The chemical problem on ketohydroxyglutarate aldolase from Cystobacterineae is a mixed surface: hydrophobic strand residues lie beside acidic side chains and exposed backbone. A binder has to cover the greasy parts while compensating the polar groups for the water they lose. All structures and binding outcomes here come from computation, and none has been measured.

Target sequence: MPGKTPVSVLIDAAPPDRFEDVIARLQAAGLEIEQVLEESGVVLGSAEPDRLPSLSAVRGATVEAQRSVRLSPPDSDIQ

Starting minibinder, 93 residues: SERERNRRRYERLLRIYRRLVREVRSSEELRRSPAVMRAARKLISVGKYLREQRRKGKLYGNAELLKAFTLSIRHLARKIGIDVEAEIRQPDQ

Co-folded model of the target and the binder:
Amino acid sequence: MPGKTPVSVLIDAAPPDRFEDVIARLQAAGLEIEQVLEESGVVLGSAEPDRLPSLSAVRGATVEAQRSVRLSPPDSDIQ
Amino acid sequence: SERERNRRRYERLLRIYRRLVREVRSSEELRRSPAVMRAARKLISVGKYLREQRRKGKLYGNAELLKAFTLSIRHLARKIGIDVEAEIRQPDQ
């Protein structure tokens, strides 16, 4: 979807937290879910970049968004 | 290419994955921890899914699945007390 960035989420819903509870919190924080691998605790989706801090604050979830800048040869000034 | 870089990354992640699973299998103390076993089962499930995607020719074009594998590896590694960041960050040069 335009304006959104891909996001990978790992959910660790230890009892009494439920997987569905963490999912609901992620959705409320702006995650658009594209795929759920429930046995794995993995959720793939997208979110607007300004929602990434809210997603990262969701308890029971570890969030990784695609970095917009990647310097493949970061320190190659010495050959 | 990106696909070849992802293939090398997948093979590196698989080596780490196999090591972590072996660590859990070899330690009764680790297997007694519900948190460790939850993380291990999740990681094994991700590994199985990725193997199926590889067999279908759908893995190396999907960087998000490789990121998910990395997250799952880190999660188990943290639970068992093993630092895998240097191995994850090894470039394919």

The binder meets the target with helices 3 and 4. Each round mutates the incumbent, the best binder so far.

## Round 1: Lys42 and Pro91

What follows from lysine 42 to arginine with proline 91 to glutamate?

Prediction: Computed affinity is about the same, so the incumbent stays. On helix 3, Lys42 hydrogen-bonds to the backbone of target Ile11. Arginine bonds to the backbone of target Glu39 instead and still touches target Ser40, plausibly an even trade. Loop position 91 makes no lasting contact either way.

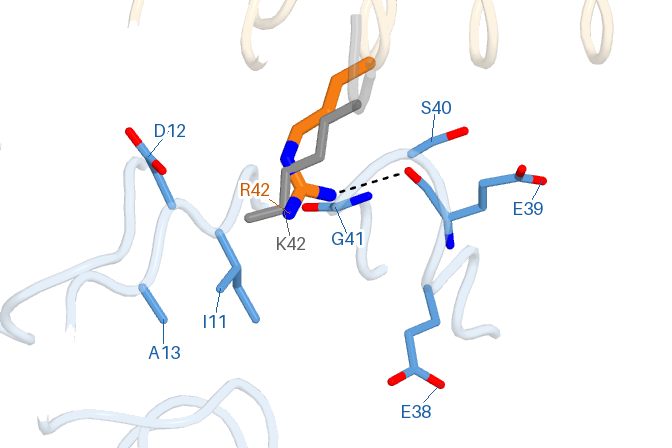
Lysine 42 (old side chain, gray) to arginine (new, orange), with target Ile11, Glu39 and Ser40 (blue). Throughout, dashed lines are the polar contacts of just the one model drawn; the description keeps to bonds found in a majority of the models.

## Round 2: Arg38 and Arg74

How does arginine 38 to lysine fare with arginine 74 to lysine?

Prediction: The pair is computed to be unfavorable. Binder Arg38 grazes target Asp12 and Ala14, and binder Arg74 grazes target Glu64. Both charges survive, but the variant cannot be placed reliably, leaving the cause open.

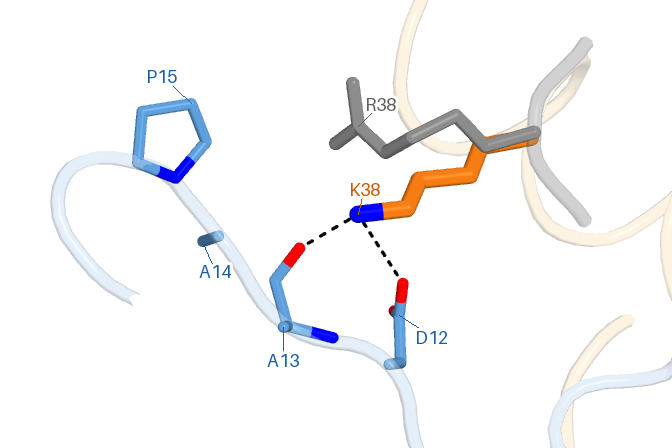
Arginine 38 to lysine, with target Asp12 and Ala14.

## Round 3: Arg38

What does arginine 38 to tyrosine do?

Prediction: Predicted affinity is lower. The ring's contacts are uncertain, but removing a positive charge near target Asp12 may cost some attraction.

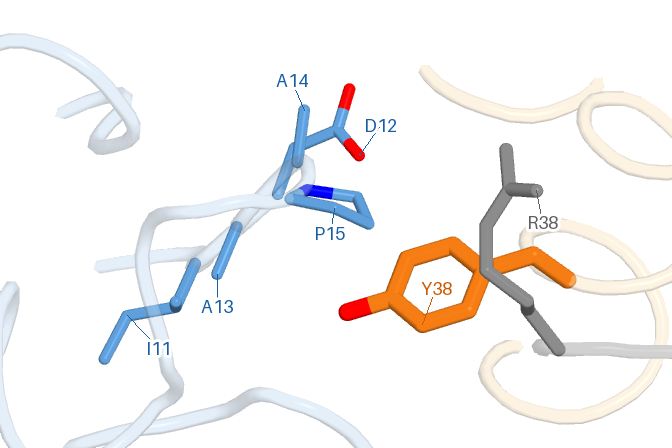
Arginine 38 to tyrosine, beside target Ile11 through Pro15.

## Round 4: Arg38

And arginine 38 to methionine?

Prediction: This is computed to be unfavorable, with no dependable bound structure. Methionine is long and flexible but neutral, which again suggests that charge matters near target Asp12.

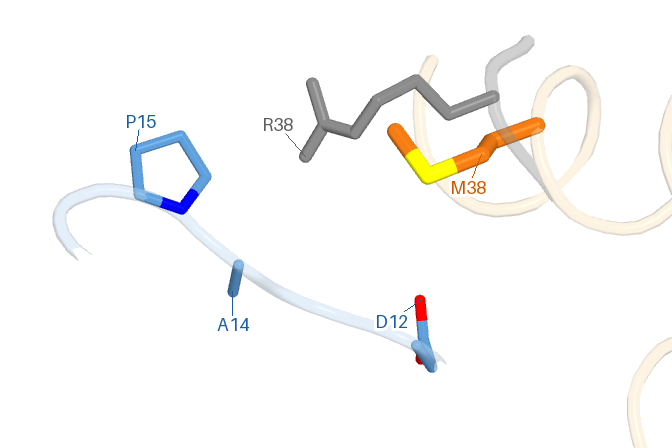
Arginine 38 to methionine, with target Asp12, Ala14 and Pro15.

## Round 5: Arg38

What about arginine 38 to lysine alone?

Prediction: Predicted affinity is essentially unchanged, and the incumbent stays. Lysine replaces a glancing contact with a salt bridge to target Asp12 and a hydrogen bond to the backbone of target Ala13. The loss in round 2 therefore probably involves position 74, alone or in combination.

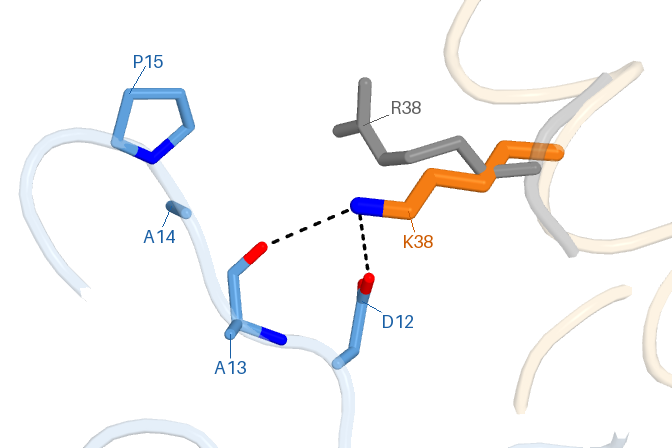
Arginine 38 to lysine, near target Asp12 and Ala13.

## Round 6: Glu64 and Leu71

How does helix 4 respond to glutamate 64 to aspartate with leucine 71 to phenylalanine?

Prediction: Predicted affinity is much lower. Binder Glu64 touches target Pro6 and hydrogen-bonds to target Ser8, while binder Leu71 rests on target Ser8, Val9, Leu10 and Glu64. The variant's placement is unresolved, and this round cannot separate the two mutations.

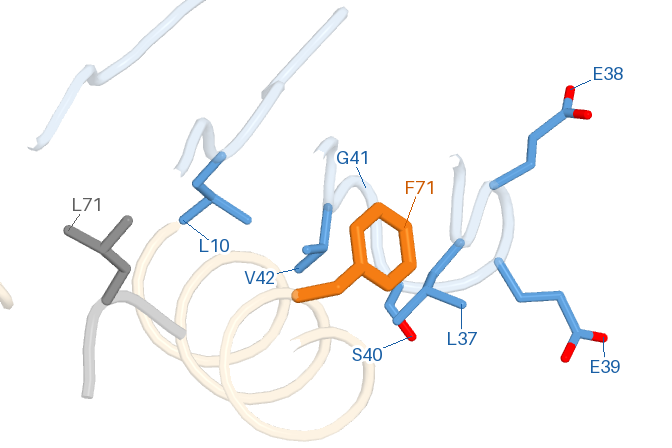
Leucine 71 to phenylalanine, overlaid on the earlier pose, with target Leu10, Leu37 and Val42.

## Round 7: Arg5 and Lys42

What comes of arginine 5 to aspartate with lysine 42 to aspartate?

Prediction: Together they are computed to be unfavorable, and their contacts are uncertain. Arg5, on helix 1, has no persistent target contact. A short acid at 42 probably cannot replace lysine's bond to the backbone of target Ile11, though neither mutation is isolated.

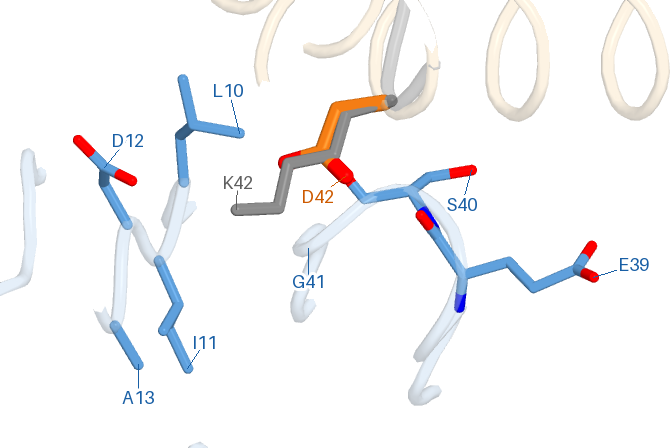
Lysine 42 to aspartate, overlaid on the earlier pose, with target Ile11, Asp12 and Ser40.

## Round 8: Leu71

What is the effect of leucine 71 to histidine?

Prediction: Predicted affinity is far lower, and no clear binding mode emerges. A rigid, polar ring may fit poorly where leucine meets target Ser8 through Leu10.

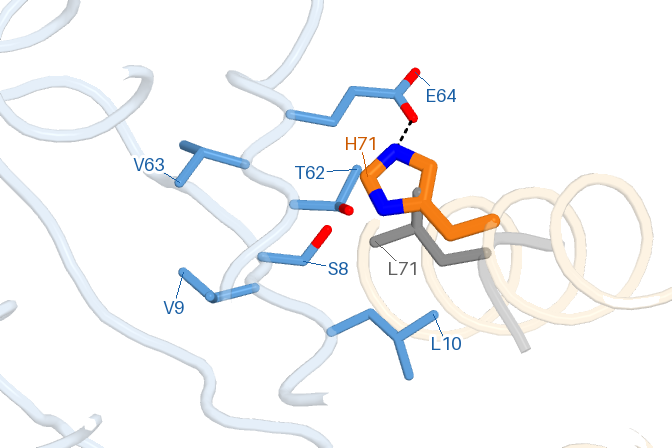
Leucine 71 to histidine, with target Ser8, Leu10 and Glu64.

## Round 9: Leu71

How does leucine 71 to phenylalanine fare alone?

Prediction: It is computed to be strongly unfavorable, enough to account for round 6. Its contacts are unresolved, but since phenylalanine is hydrophobic too, size or shape is the likelier problem.

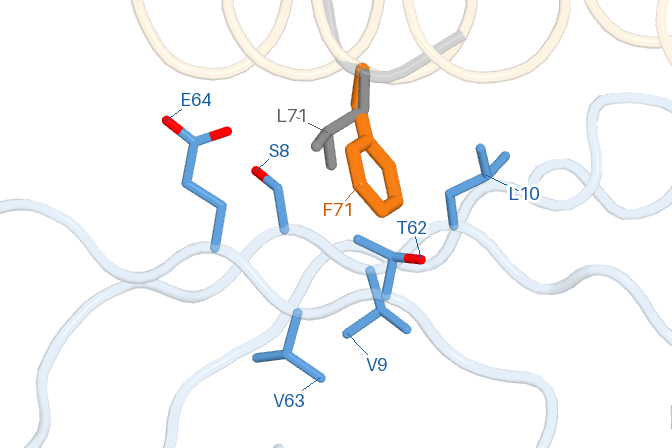
Leucine 71 to phenylalanine, overlaid on the earlier pose, with target Ser8 through Leu10.

## Round 10: Ser45 and Ala68

What happens with serine 45 to arginine and alanine 68 to leucine?

Prediction: Predicted affinity is much lower. Binder Ser45 touches target Glu39 and hydrogen-bonds to target Ser40, and binder Ala68 sits against target Val42. Either larger replacement might crowd the interface, but no reliable structure confirms it.

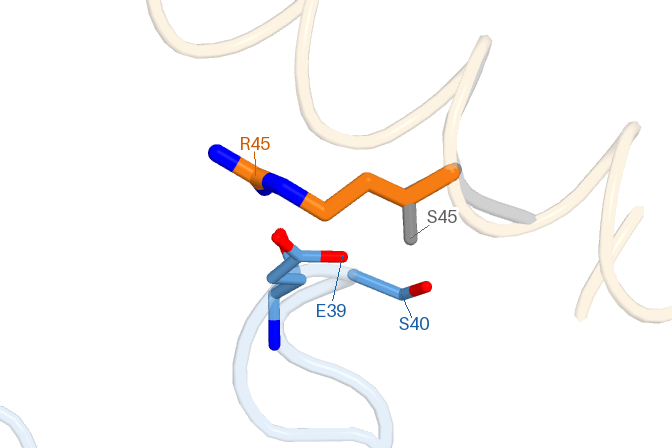
Serine 45 to arginine, overlaid on the earlier pose, with target Glu39 and Ser40.

## Round 11: Leu71

What about leucine 71 to tyrosine?

Prediction: The mutation is computed to be highly unfavorable. Like the other rings, it leaves the binder's placement uncertain, consistent with limited room against the target strands.

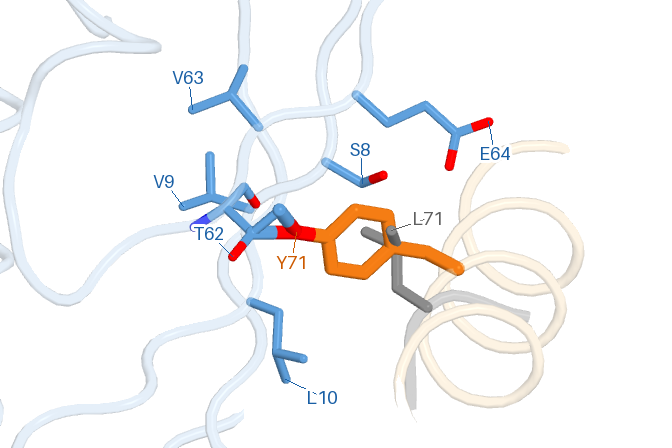
Leucine 71 to tyrosine, with target Leu10, Thr62 and Glu64.

## Round 12: Leu71

And leucine 71 to glutamate?

Prediction: Predicted affinity is again far lower, with no trustworthy geometry. A carboxylate here would probably be partly buried against target Leu10 and repelled by target Glu64.

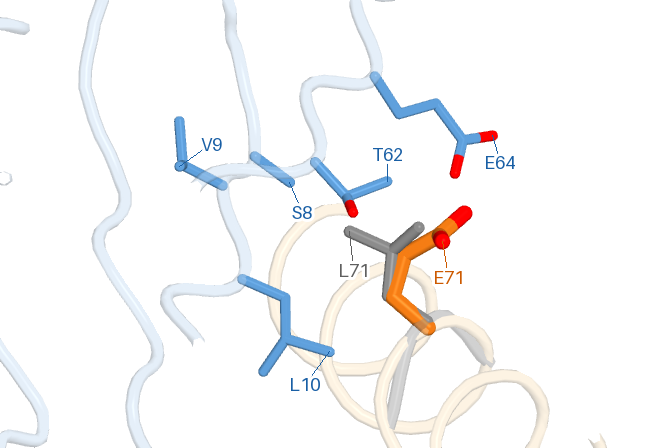
Leucine 71 to glutamate, overlaid on the earlier pose, with target Leu10 and Glu64.

## Round 13: His75

What does histidine 75 to arginine do?

Prediction: It is computed to be strongly unfavorable. On helix 4, His75 lies against target Leu10 and hydrogen-bonds to target Asp12. Arginine offers a complementary charge but may be too long, and its contacts cannot be established.

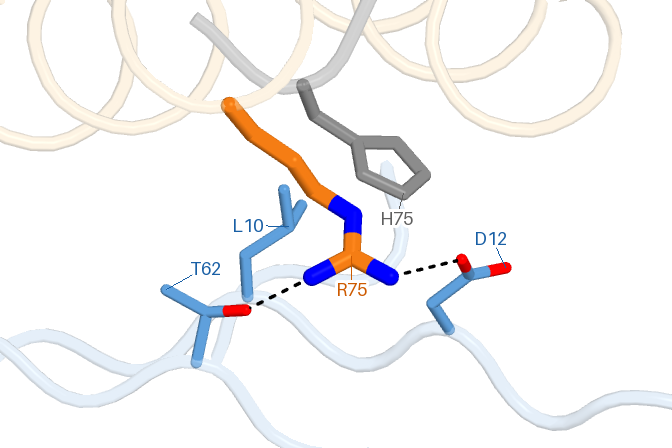
Histidine 75 to arginine, with target Leu10, Asp12 and Thr62.

## Round 14: Val46

How does valine 46 to tyrosine fare?

Prediction: Predicted affinity is much higher, and this variant becomes the incumbent. From helix 3, valine reaches only target Ser40. Tyrosine keeps that contact and its backbone hydrogen bond while extending to target Leu37 and Val42. Covering this hydrophobic patch likely explains the gain.

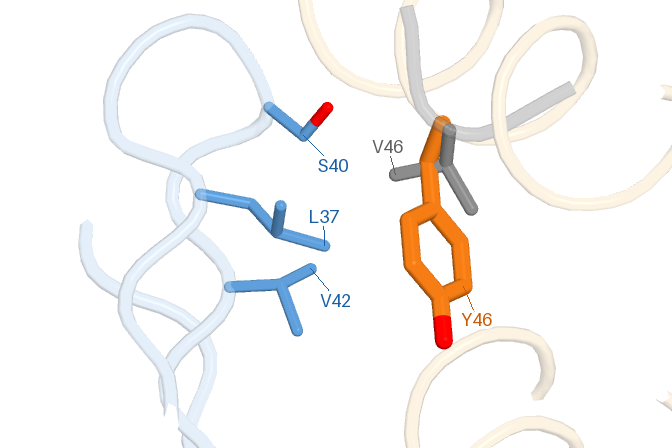
Valine 46 to tyrosine, with target Leu37, Ser40 and Val42.

## Round 15: Lys67 and Arg74

What follows from lysine 67 to leucine with arginine 74 to valine?

Prediction: The pair is computed to be strongly unfavorable. In the incumbent, Lys67 touches target Glu64 and Arg74 forms a salt bridge with it. The variant docks differently, with Leu67 on target Ser8, Leu10 and Val42, and Val74 brushing target Leu37. The two charges may help keep helix 4 aligned.

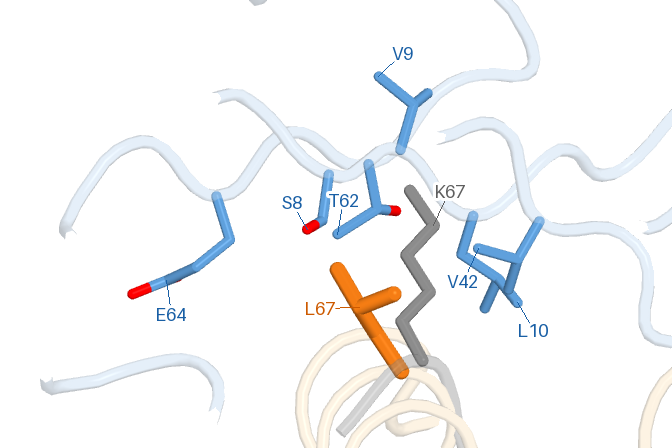
Lysine 67 to leucine, with the old binder overlaid on the new pose, near target Ser8, Leu10 and Val42.

## Round 16: Lys42

What is the effect of lysine 42 to glutamine?

Prediction: Predicted affinity is higher, so Gln42 joins Tyr46 in the incumbent. In this background, lysine simply touches target Asp12 and Ser40. Glutamine keeps the Ser40 contact and hydrogen-bonds to the backbone of target Ile11, suggesting that an amide suits this exposed backbone.

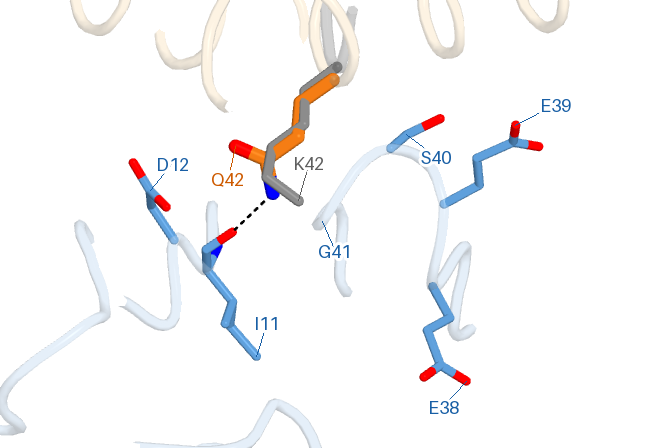
Lysine 42 to glutamine, with target Ile11, Asp12 and Ser40.

## Round 17: Glu64 and His75

What comes of glutamate 64 to glutamine with histidine 75 to asparagine?

Prediction: The combination is computed to be favorable, and both mutations are carried forward. Gln64 retains the contact with target Pro6 and the backbone hydrogen bond to target Ser8, though glutamate's other bond to Ser8 goes. It adds packing against target Val7 and Leu44, and bonds to the backbones of target Val7 and Gly45, plausibly because an amide can donate hydrogen bonds as well as accept them.

Asn75 preserves histidine's contacts with target Leu10 and Asp12. Elsewhere, binder Lys67 and Lys79 gain salt bridges to target Glu64 and Asp12 respectively, and binder Ser72 meets target Leu10. Neither mutation can be credited alone.

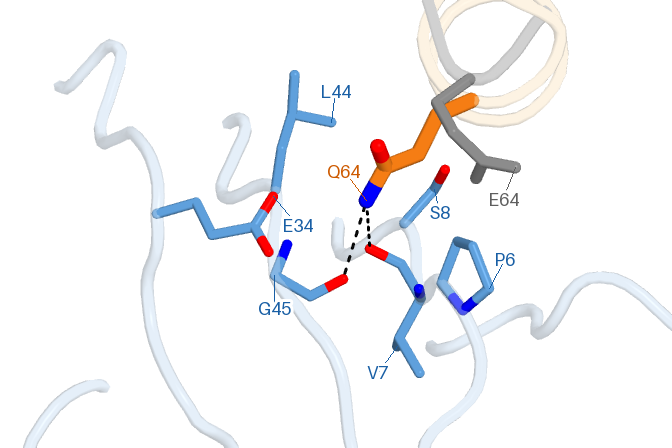
Binder glutamate 64 to glutamine, with target Pro6, Val7, Ser8, Leu44 and Gly45.

## Round 18: Lys67 and Leu71

What happens with lysine 67 to threonine and leucine 71 to serine?

Prediction: Predicted affinity is about level, and the incumbent stays. Thr67 touches target Ser8 and Glu64 and hydrogen-bonds to target Gln66, but the salt bridges from binder positions 67 and 74 disappear. Of leucine's broad contacts, Ser71 retains only target Leu10. The contacts do not explain why these losses cost so little.

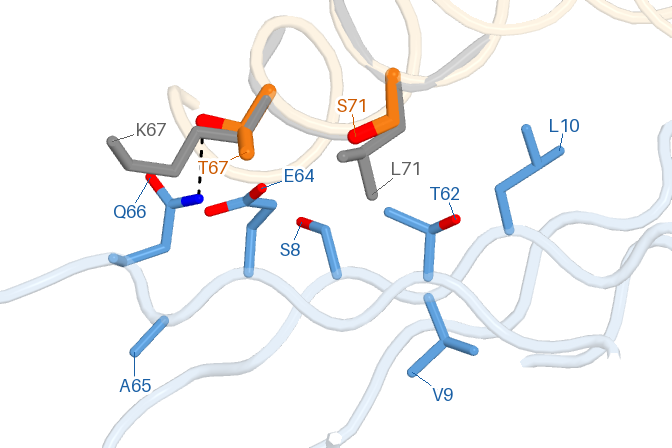
Leucine 71 to serine and lysine 67 to threonine, with target Ser8, Leu10, Glu64 and Gln66.

## What the predictions favor

The best design is that of round 17, carrying Gln42, Tyr46, Gln64 and Asn75. Its predicted affinity is far higher than the starting design's, and its interface is modelled with confidence.

Best sequence: SERERNRRRYERLLRIYRRLVREVRSSEELRRSPAVMRAARQLISYGKYLREQRRKGKLYGNAQLLKAFTLSIRNLARKIGIDVEAEIRQPDQ

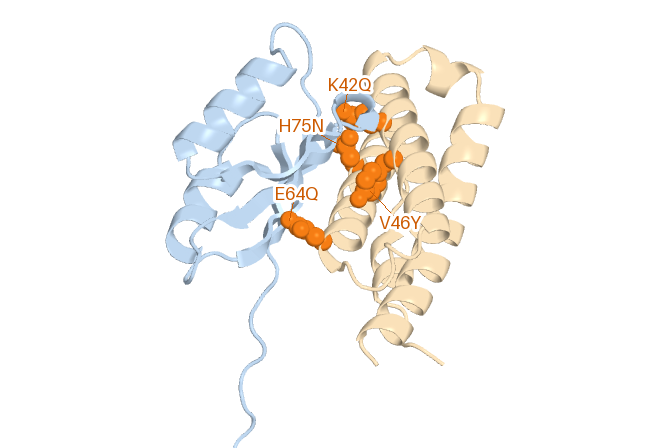
The whole complex, with the target pale blue, the binder pale orange and side chains that differ from the start as orange spheres.

On binder helix 3, the predictions favor tyrosine at 46 over target Leu37 and Val42, glutamine at 42 for the backbone of target Ile11, and a positive charge at 38 near target Asp12. Binder Ser45 and Tyr49 add hydrogen bonds to target Ser40 and Gln35 respectively.

On helix 4, they favor amides at 64 and 75, tested only together, with basic residues facing target Glu64 and Asp12. Leucine suits position 71, although serine is tolerated alongside Thr67 in the best design's background.

They disfavor rings or glutamate at 71, arginine at 75 and neutral replacements at 38, as well as enlarging 45 and 68 together or making both 67 and 74 hydrophobic.